The target is a bacterial cold shock domain-containing protein.

Target sequence: MAELKDGKIKWFDEKKGYGFIIDENDDLIFLHFSAVPTGEIKNLKSGTPVKFNSELDGEVLRAKDVTFN

Starting antibody Fv, numbered sequentially along each chain: VH: QVQLVQSGAEVKKPGSSVKVSCKASGGTSDYYIIGWVRQAPGQGLEWVGSVINTDGTANYARKFQGRVTITADKSSNIAYMELTSLRFEDTAVYYCARYFDYYYEEDGTPYVIGMAVWGQGTTVTVSS VL: QSALTQPPSASGSPGQSVTISCTGTYNDDDILDSISWYQQHAGKVPKLMIFEASVRFSGVPDRFSGSKSGNTASLTVSGLQAEDEADYYCSSYDSSTKKWVFGGGTKLTVL

Every structure here is computed, and every verdict on binding comes from a prediction of the interface rather than a measurement.

## Step 1: Phenylalanines

What happens when heavy-chain Tyr104 and Ile113, in CDR-H3, and light-chain Ser54, in CDR-L2, all go to Phe? Predicted affinity increases, and this becomes the working design.

Phe104 gives up tyrosine's hydrogen bond to target Ser34 and lies against target His32 and Arg62. Phe113 leaves target Val60 for Tyr18, Phe20 and Phe30, while Phe54 only brushes target Trp11. A ring among the target's aromatics plausibly helps, though no edit is tested alone.

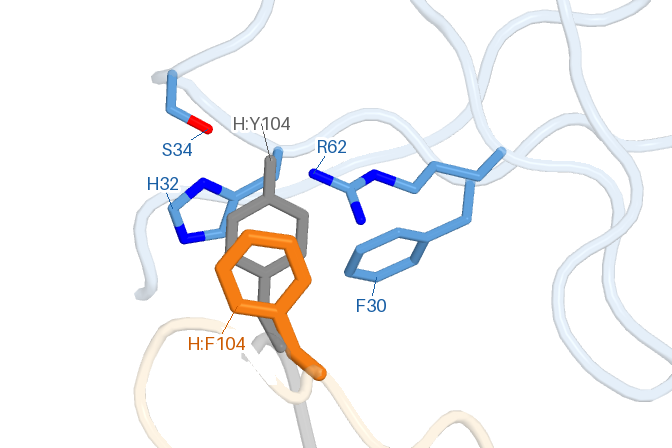
Heavy-chain Tyr104 to Phe near target Phe30, His32, Ser34 and Arg62, with the old side chain gray, the new orange and the target blue. These views use one predicted model apiece and draw its polar contacts as dashes; the text counts only contacts that most of the models share.

## Step 2: Aliphatics and an arginine

How do heavy-chain Thr28 to Leu and Phe100 to Val fare with light-chain Ser58 to Arg? The design ranks lower and is dropped.

The pose shifts. Arg58 forms a salt bridge with target Glu59, but heavy-chain Arg98 loses its own. Val100 lacks the old ring's contact with target Phe20, which may add to the cost.

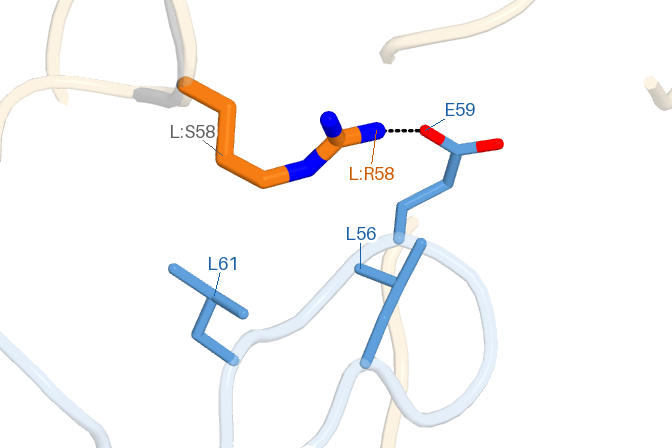
Light-chain Ser58 to Arg near target Leu56, Glu59 and Leu61, with the old binder overlaid on the new pose.

## Step 3: Leucines for rings

What if heavy-chain Phe104 and light-chain Phe54 both go to Leu? Predicted affinity holds steady, and the working design stays.

Leu104 still meets target His32 and Arg62, suggesting that nonpolar bulk can suffice there. Leu54 loses what was only a faint contact with target Trp11.

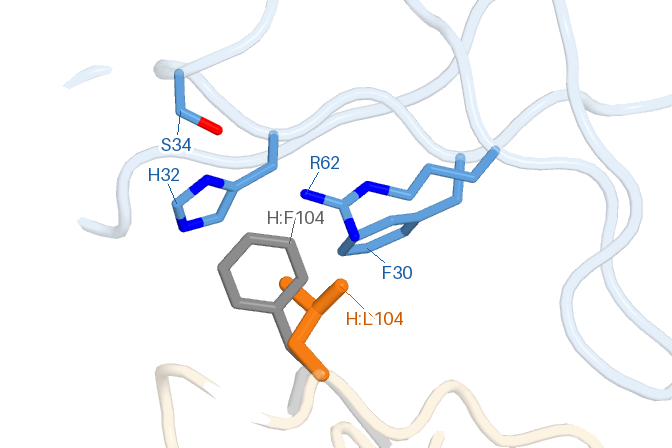
Heavy-chain Phe104 to Leu beside target Phe30, His32, Ser34 and Arg62.

## Step 4: Isoleucine and glutamine

What comes of heavy-chain Tyr99 to Ile with light-chain Arg56 to Gln? Predicted affinity rises sharply, and both edits are kept.

In CDR-L2, Arg56 holds a positive charge close to target Lys10. Neutral Gln hydrogen-bonds to that lysine instead, so relieved repulsion is the likeliest explanation. Heavy-chain position 99 makes no lasting target contact either way, but could act through CDR-H3, where Phe104 now also reaches target Phe30.

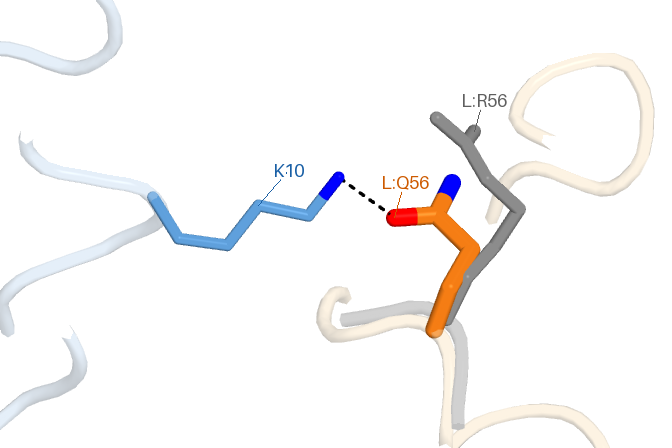
Light-chain Arg56 to Gln beside target Lys10.

## Step 5: The hydroxyl at 104

How does heavy-chain Phe104 to Tyr do alongside light-chain Phe54 to Leu? Predicted affinity falls, so neither is kept.

Tyr104 hydrogen-bonds to target His32 and Ser34 but leaves Arg62, and heavy-chain Asp107 loses its bond to target His32. Leu54 still touches target Trp11. New hydrogen bonds need not repay the contacts they displace, although Leu54 may share the blame.

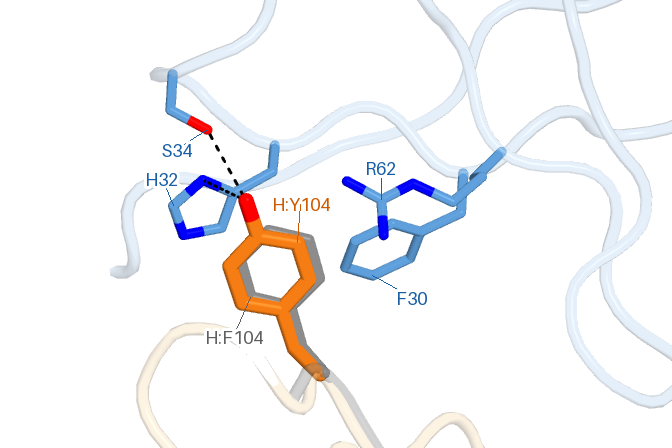
Heavy-chain Phe104 to Tyr among target Phe30, His32, Ser34 and Arg62.

## Step 6: Neighbors in CDR-H3

What about heavy-chain Phe100 to Trp and Asp101 to Gln? The pair is predicted to stabilize the complex and joins the working design.

Here Phe100 only grazes target Val60, whereas Trp rests on target Phe20 and hydrogen-bonds to the backbone of Glu59. Indole offers both a broad ring and a donor. Gln101 makes little contact, but removing a negative charge near target Glu59 may also help.

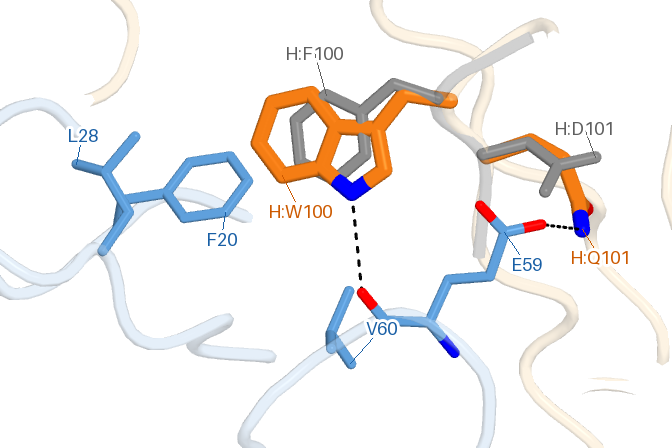
Heavy-chain Phe100 to Trp and Asp101 to Gln with target Phe20, Leu28, Glu59 and Val60.

## Step 7: CDR-L1 and CDR-L3

Do light-chain Asp29 to Val and Ser95 to Asp matter? Predicted affinity decreases, and the edits are discarded.

Neither position holds a target contact before or after. Light-chain Phe54 slips off target Trp11 and Val55 off Lys10, but the contacts do not reveal why.

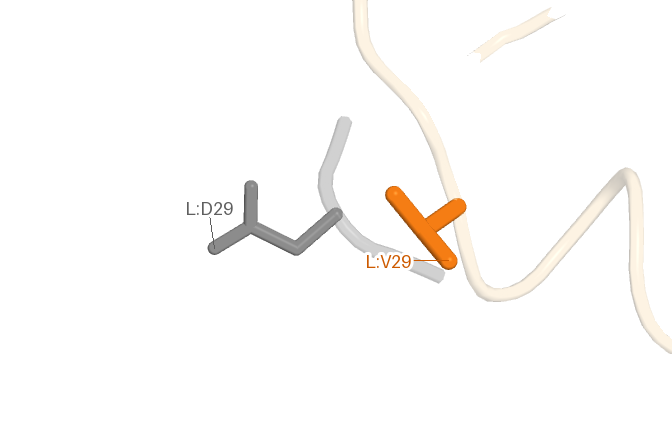
Light-chain Asp29 to Val, with no target residue close enough to draw.

## Step 8: The rings of CDR-L2

What follows from light-chain Phe54 to Ile and Phe57 to Ser? The design ranks far lower and is set aside.

Ile54 still touches target Trp11, and position 57 stays out of steady contact, though light-chain Val55 loses target Lys10. That hardly explains so large a drop. Perhaps the rings support the loop's shape.

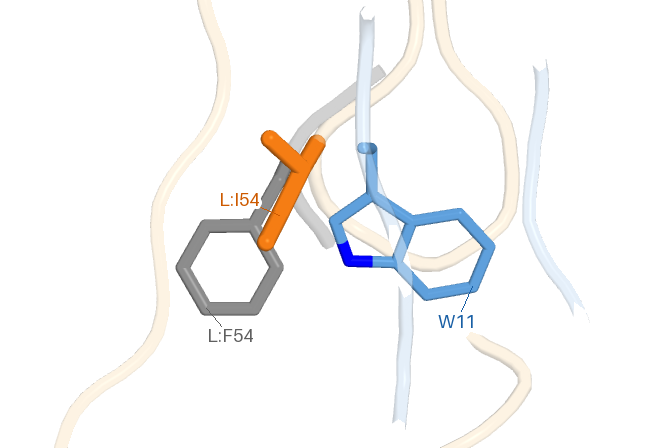
Light-chain Phe54 to Ile against target Trp11.

## Step 9: Threonine, tyrosine and aspartate

How does heavy-chain Phe104 to Thr combine with light-chain Val55 to Tyr and Ser58 to Asp? Predicted affinity drops steeply, and the working design stands.

The model finds no reliable placement, so new contacts cannot be read. Thr may be too small to cover target Phe30, His32 and Arg62, or Tyr too large for valine's place against target Lys10 and Trp11.

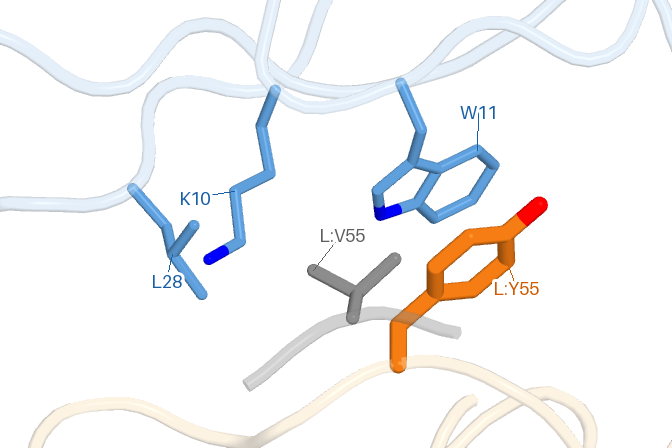
Light-chain Val55 to Tyr with target Lys10, Trp11 and Leu28.

## Step 10: Methionine, threonine and phenylalanine

What if heavy-chain Thr28 goes to Met, light-chain Val55 to Thr and light-chain Gln56 to Phe? These edits are predicted to destabilize the complex greatly and are dropped.

Thr55 hydrogen-bonds to target Trp11 but leaves Lys10. Phe56 cannot make glutamine's hydrogen bond to that lysine, and light-chain Asp62 loses its salt bridge to it. Met28, like Thr, only skims target Gly58, so stripping Lys10 of partners seems the main cost.

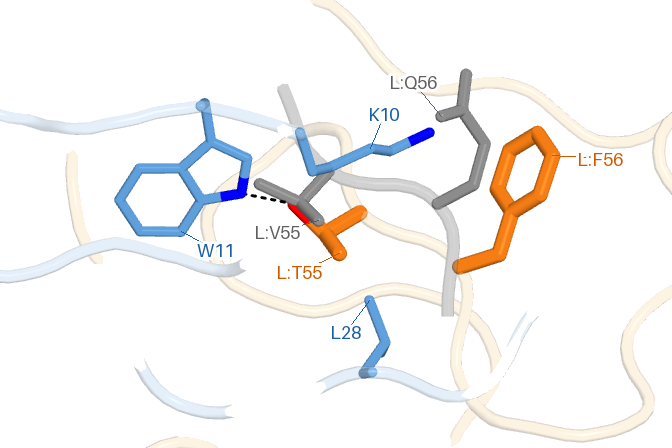
Light-chain Val55 to Thr and Gln56 to Phe near target Lys10, Trp11 and Leu28.

## Step 11: Both third loops

What do heavy-chain Ala116 to Leu and light-chain Ser95 to Asp bring? Predicted affinity is essentially unchanged, and neither is adopted.

Neither site engages the target, and new light-chain hydrogen bonds to the backbone of target Asp26 bring no net gain. Asp95 seems tolerated, which points tentatively to Val29 in step 7.

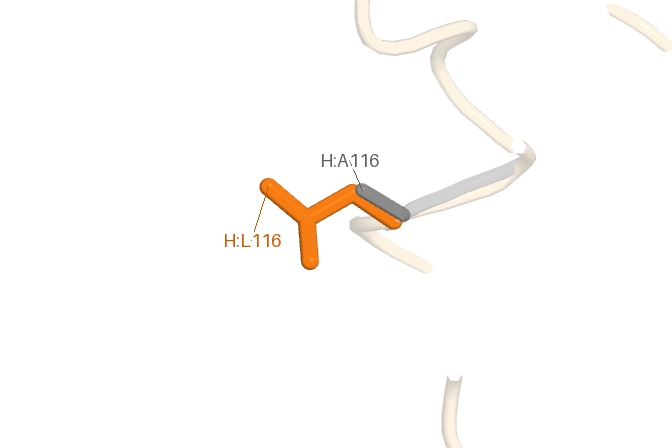
Heavy-chain Ala116 to Leu, with no target residue near enough to show.

## Step 12: A CDR-H3 glutamate

How does heavy-chain Glu106 to Ile fare with light-chain Phe54 to Leu? The variant ranks lower and goes no further.

Ile cannot replace glutamate's salt bridge with target Arg62, and Leu54 has only a glancing contact with target Trp11. Either loss could matter.

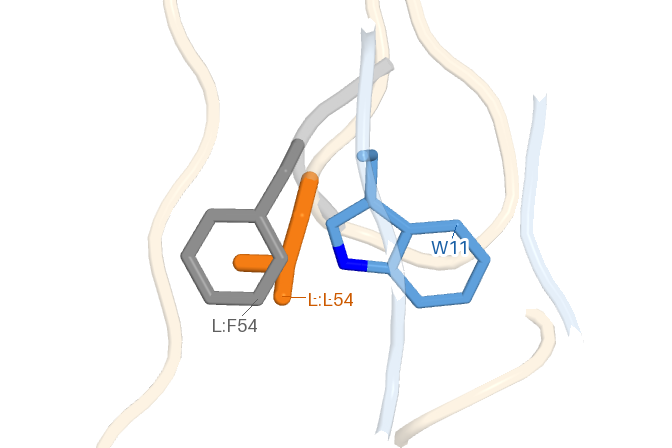
Light-chain Phe54 to Leu beside target Trp11.

## Step 13: Serine and arginine

What happens with heavy-chain Tyr102 to Ser and light-chain Phe54 to Arg? Predicted affinity decreases sharply, so both are rejected.

Tyr102 lies against target Phe30, Asp57 and Val60 and hydrogen-bonds to Asp57. Ser appears too short for either job, and heavy-chain Glu106 also loses its salt bridge to target Arg62. Arg54 keeps contact with target Trp11, but its charge may suit this lysine-bearing region poorly.

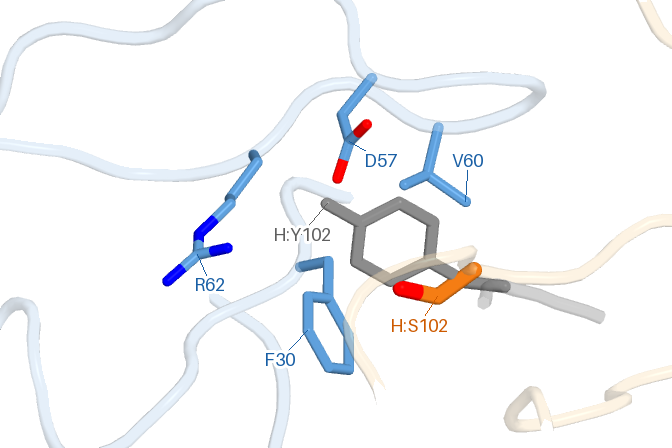
Heavy-chain Tyr102 to Ser with target Phe30, Asp57, Val60 and Arg62.

## Step 14: Positions 111 and 113

What is the effect of heavy-chain Tyr111 to Leu and Phe113 to Tyr? The design ranks much lower and is not kept.

No dependable pose emerges. In the working design, these rings together cover target Tyr18, Phe20, Phe30 and His32, and Tyr111 hydrogen-bonds to His32. Leu lacks that ring and hydroxyl, while Tyr113 may push a polar group into a nonpolar patch.

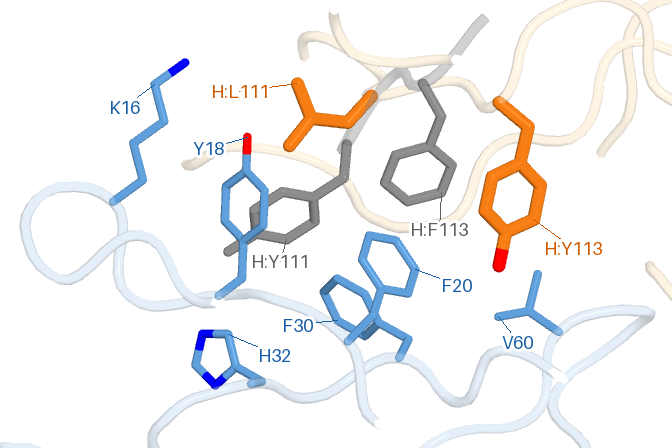
Heavy-chain Tyr111 to Leu and Phe113 to Tyr with target Lys16, Tyr18, Phe20, Phe30, His32 and Val60.

## Step 15: CDR-H1 and CDR-L1

What about heavy-chain Thr28 to Val with light-chain Ser34 to Gly? Predicted affinity falls, leaving the working design as it is.

Their faint contacts with target Gly58 and Lys16, respectively, disappear, and light-chain Glu52 no longer rests against Lys16. Glycine may loosen CDR-L1, but the cause is uncertain.

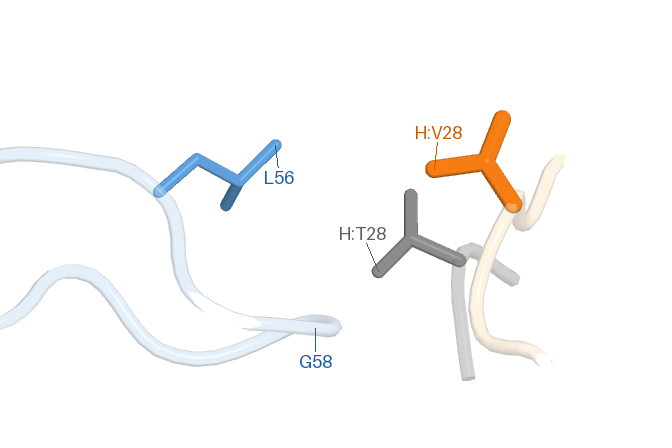
Heavy-chain Thr28 to Val near target Leu56 and Gly58.

## What this target wants

The best design combines steps 1, 4 and 6. It ranks far higher than the start, with a confidently predicted interface.

Final sequence: VH: QVQLVQSGAEVKKPGSSVKVSCKASGGTSDYYIIGWVRQAPGQGLEWVGSVINTDGTANYARKFQGRVTITADKSSNIAYMELTSLRFEDTAVYYCARIWQYYFEEDGTPYVFGMAVWGQGTTVTVSS VL: QSALTQPPSASGSPGQSVTISCTGTYNDDDILDSISWYQQHAGKVPKLMIFEAFVQFSGVPDRFSGSKSGNTASLTVSGLQAEDEADYYCSSYDSSTKKWVFGGGTKLTVL

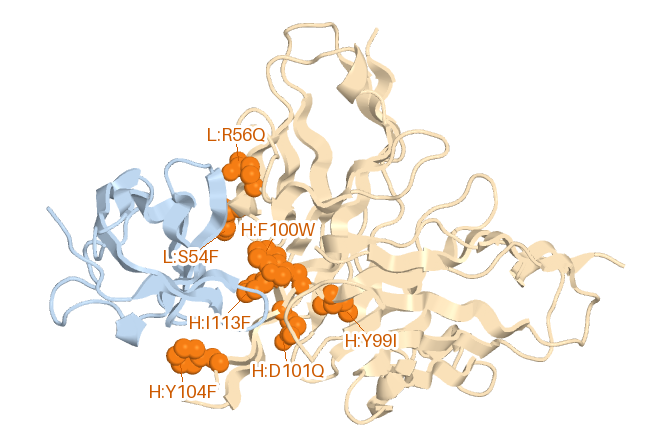
The final complex, with the target pale blue, the binder pale orange and side chains changed from the start as orange spheres.

The predictions favor aromatic CDR-H3 side chains over the target's strand face of Tyr18, Phe20, Phe30 and His32. Heavy-chain Trp100, Tyr102 and Tyr111 pair rings with hydrogen bonds, while Phe104 and Phe113 supply nonpolar surface. Leu may also serve at 104.

At the edges, they favor complementary polar groups. Heavy-chain Arg98 meets target Glu59, and heavy-chain Glu106 meets target Arg62. Light-chain Glu52 pairs with target Lys16, and light-chain Gln56 and Asp62 with target Lys10. Light-chain Phe54 and compact Val55 cover target Trp11.

They disfavor positive charge beside target Lys10, loss of that lysine's polar partners, and smaller replacements for heavy-chain Tyr102 or Tyr111. Since every step combines edits, these preferences remain inferences about individual positions.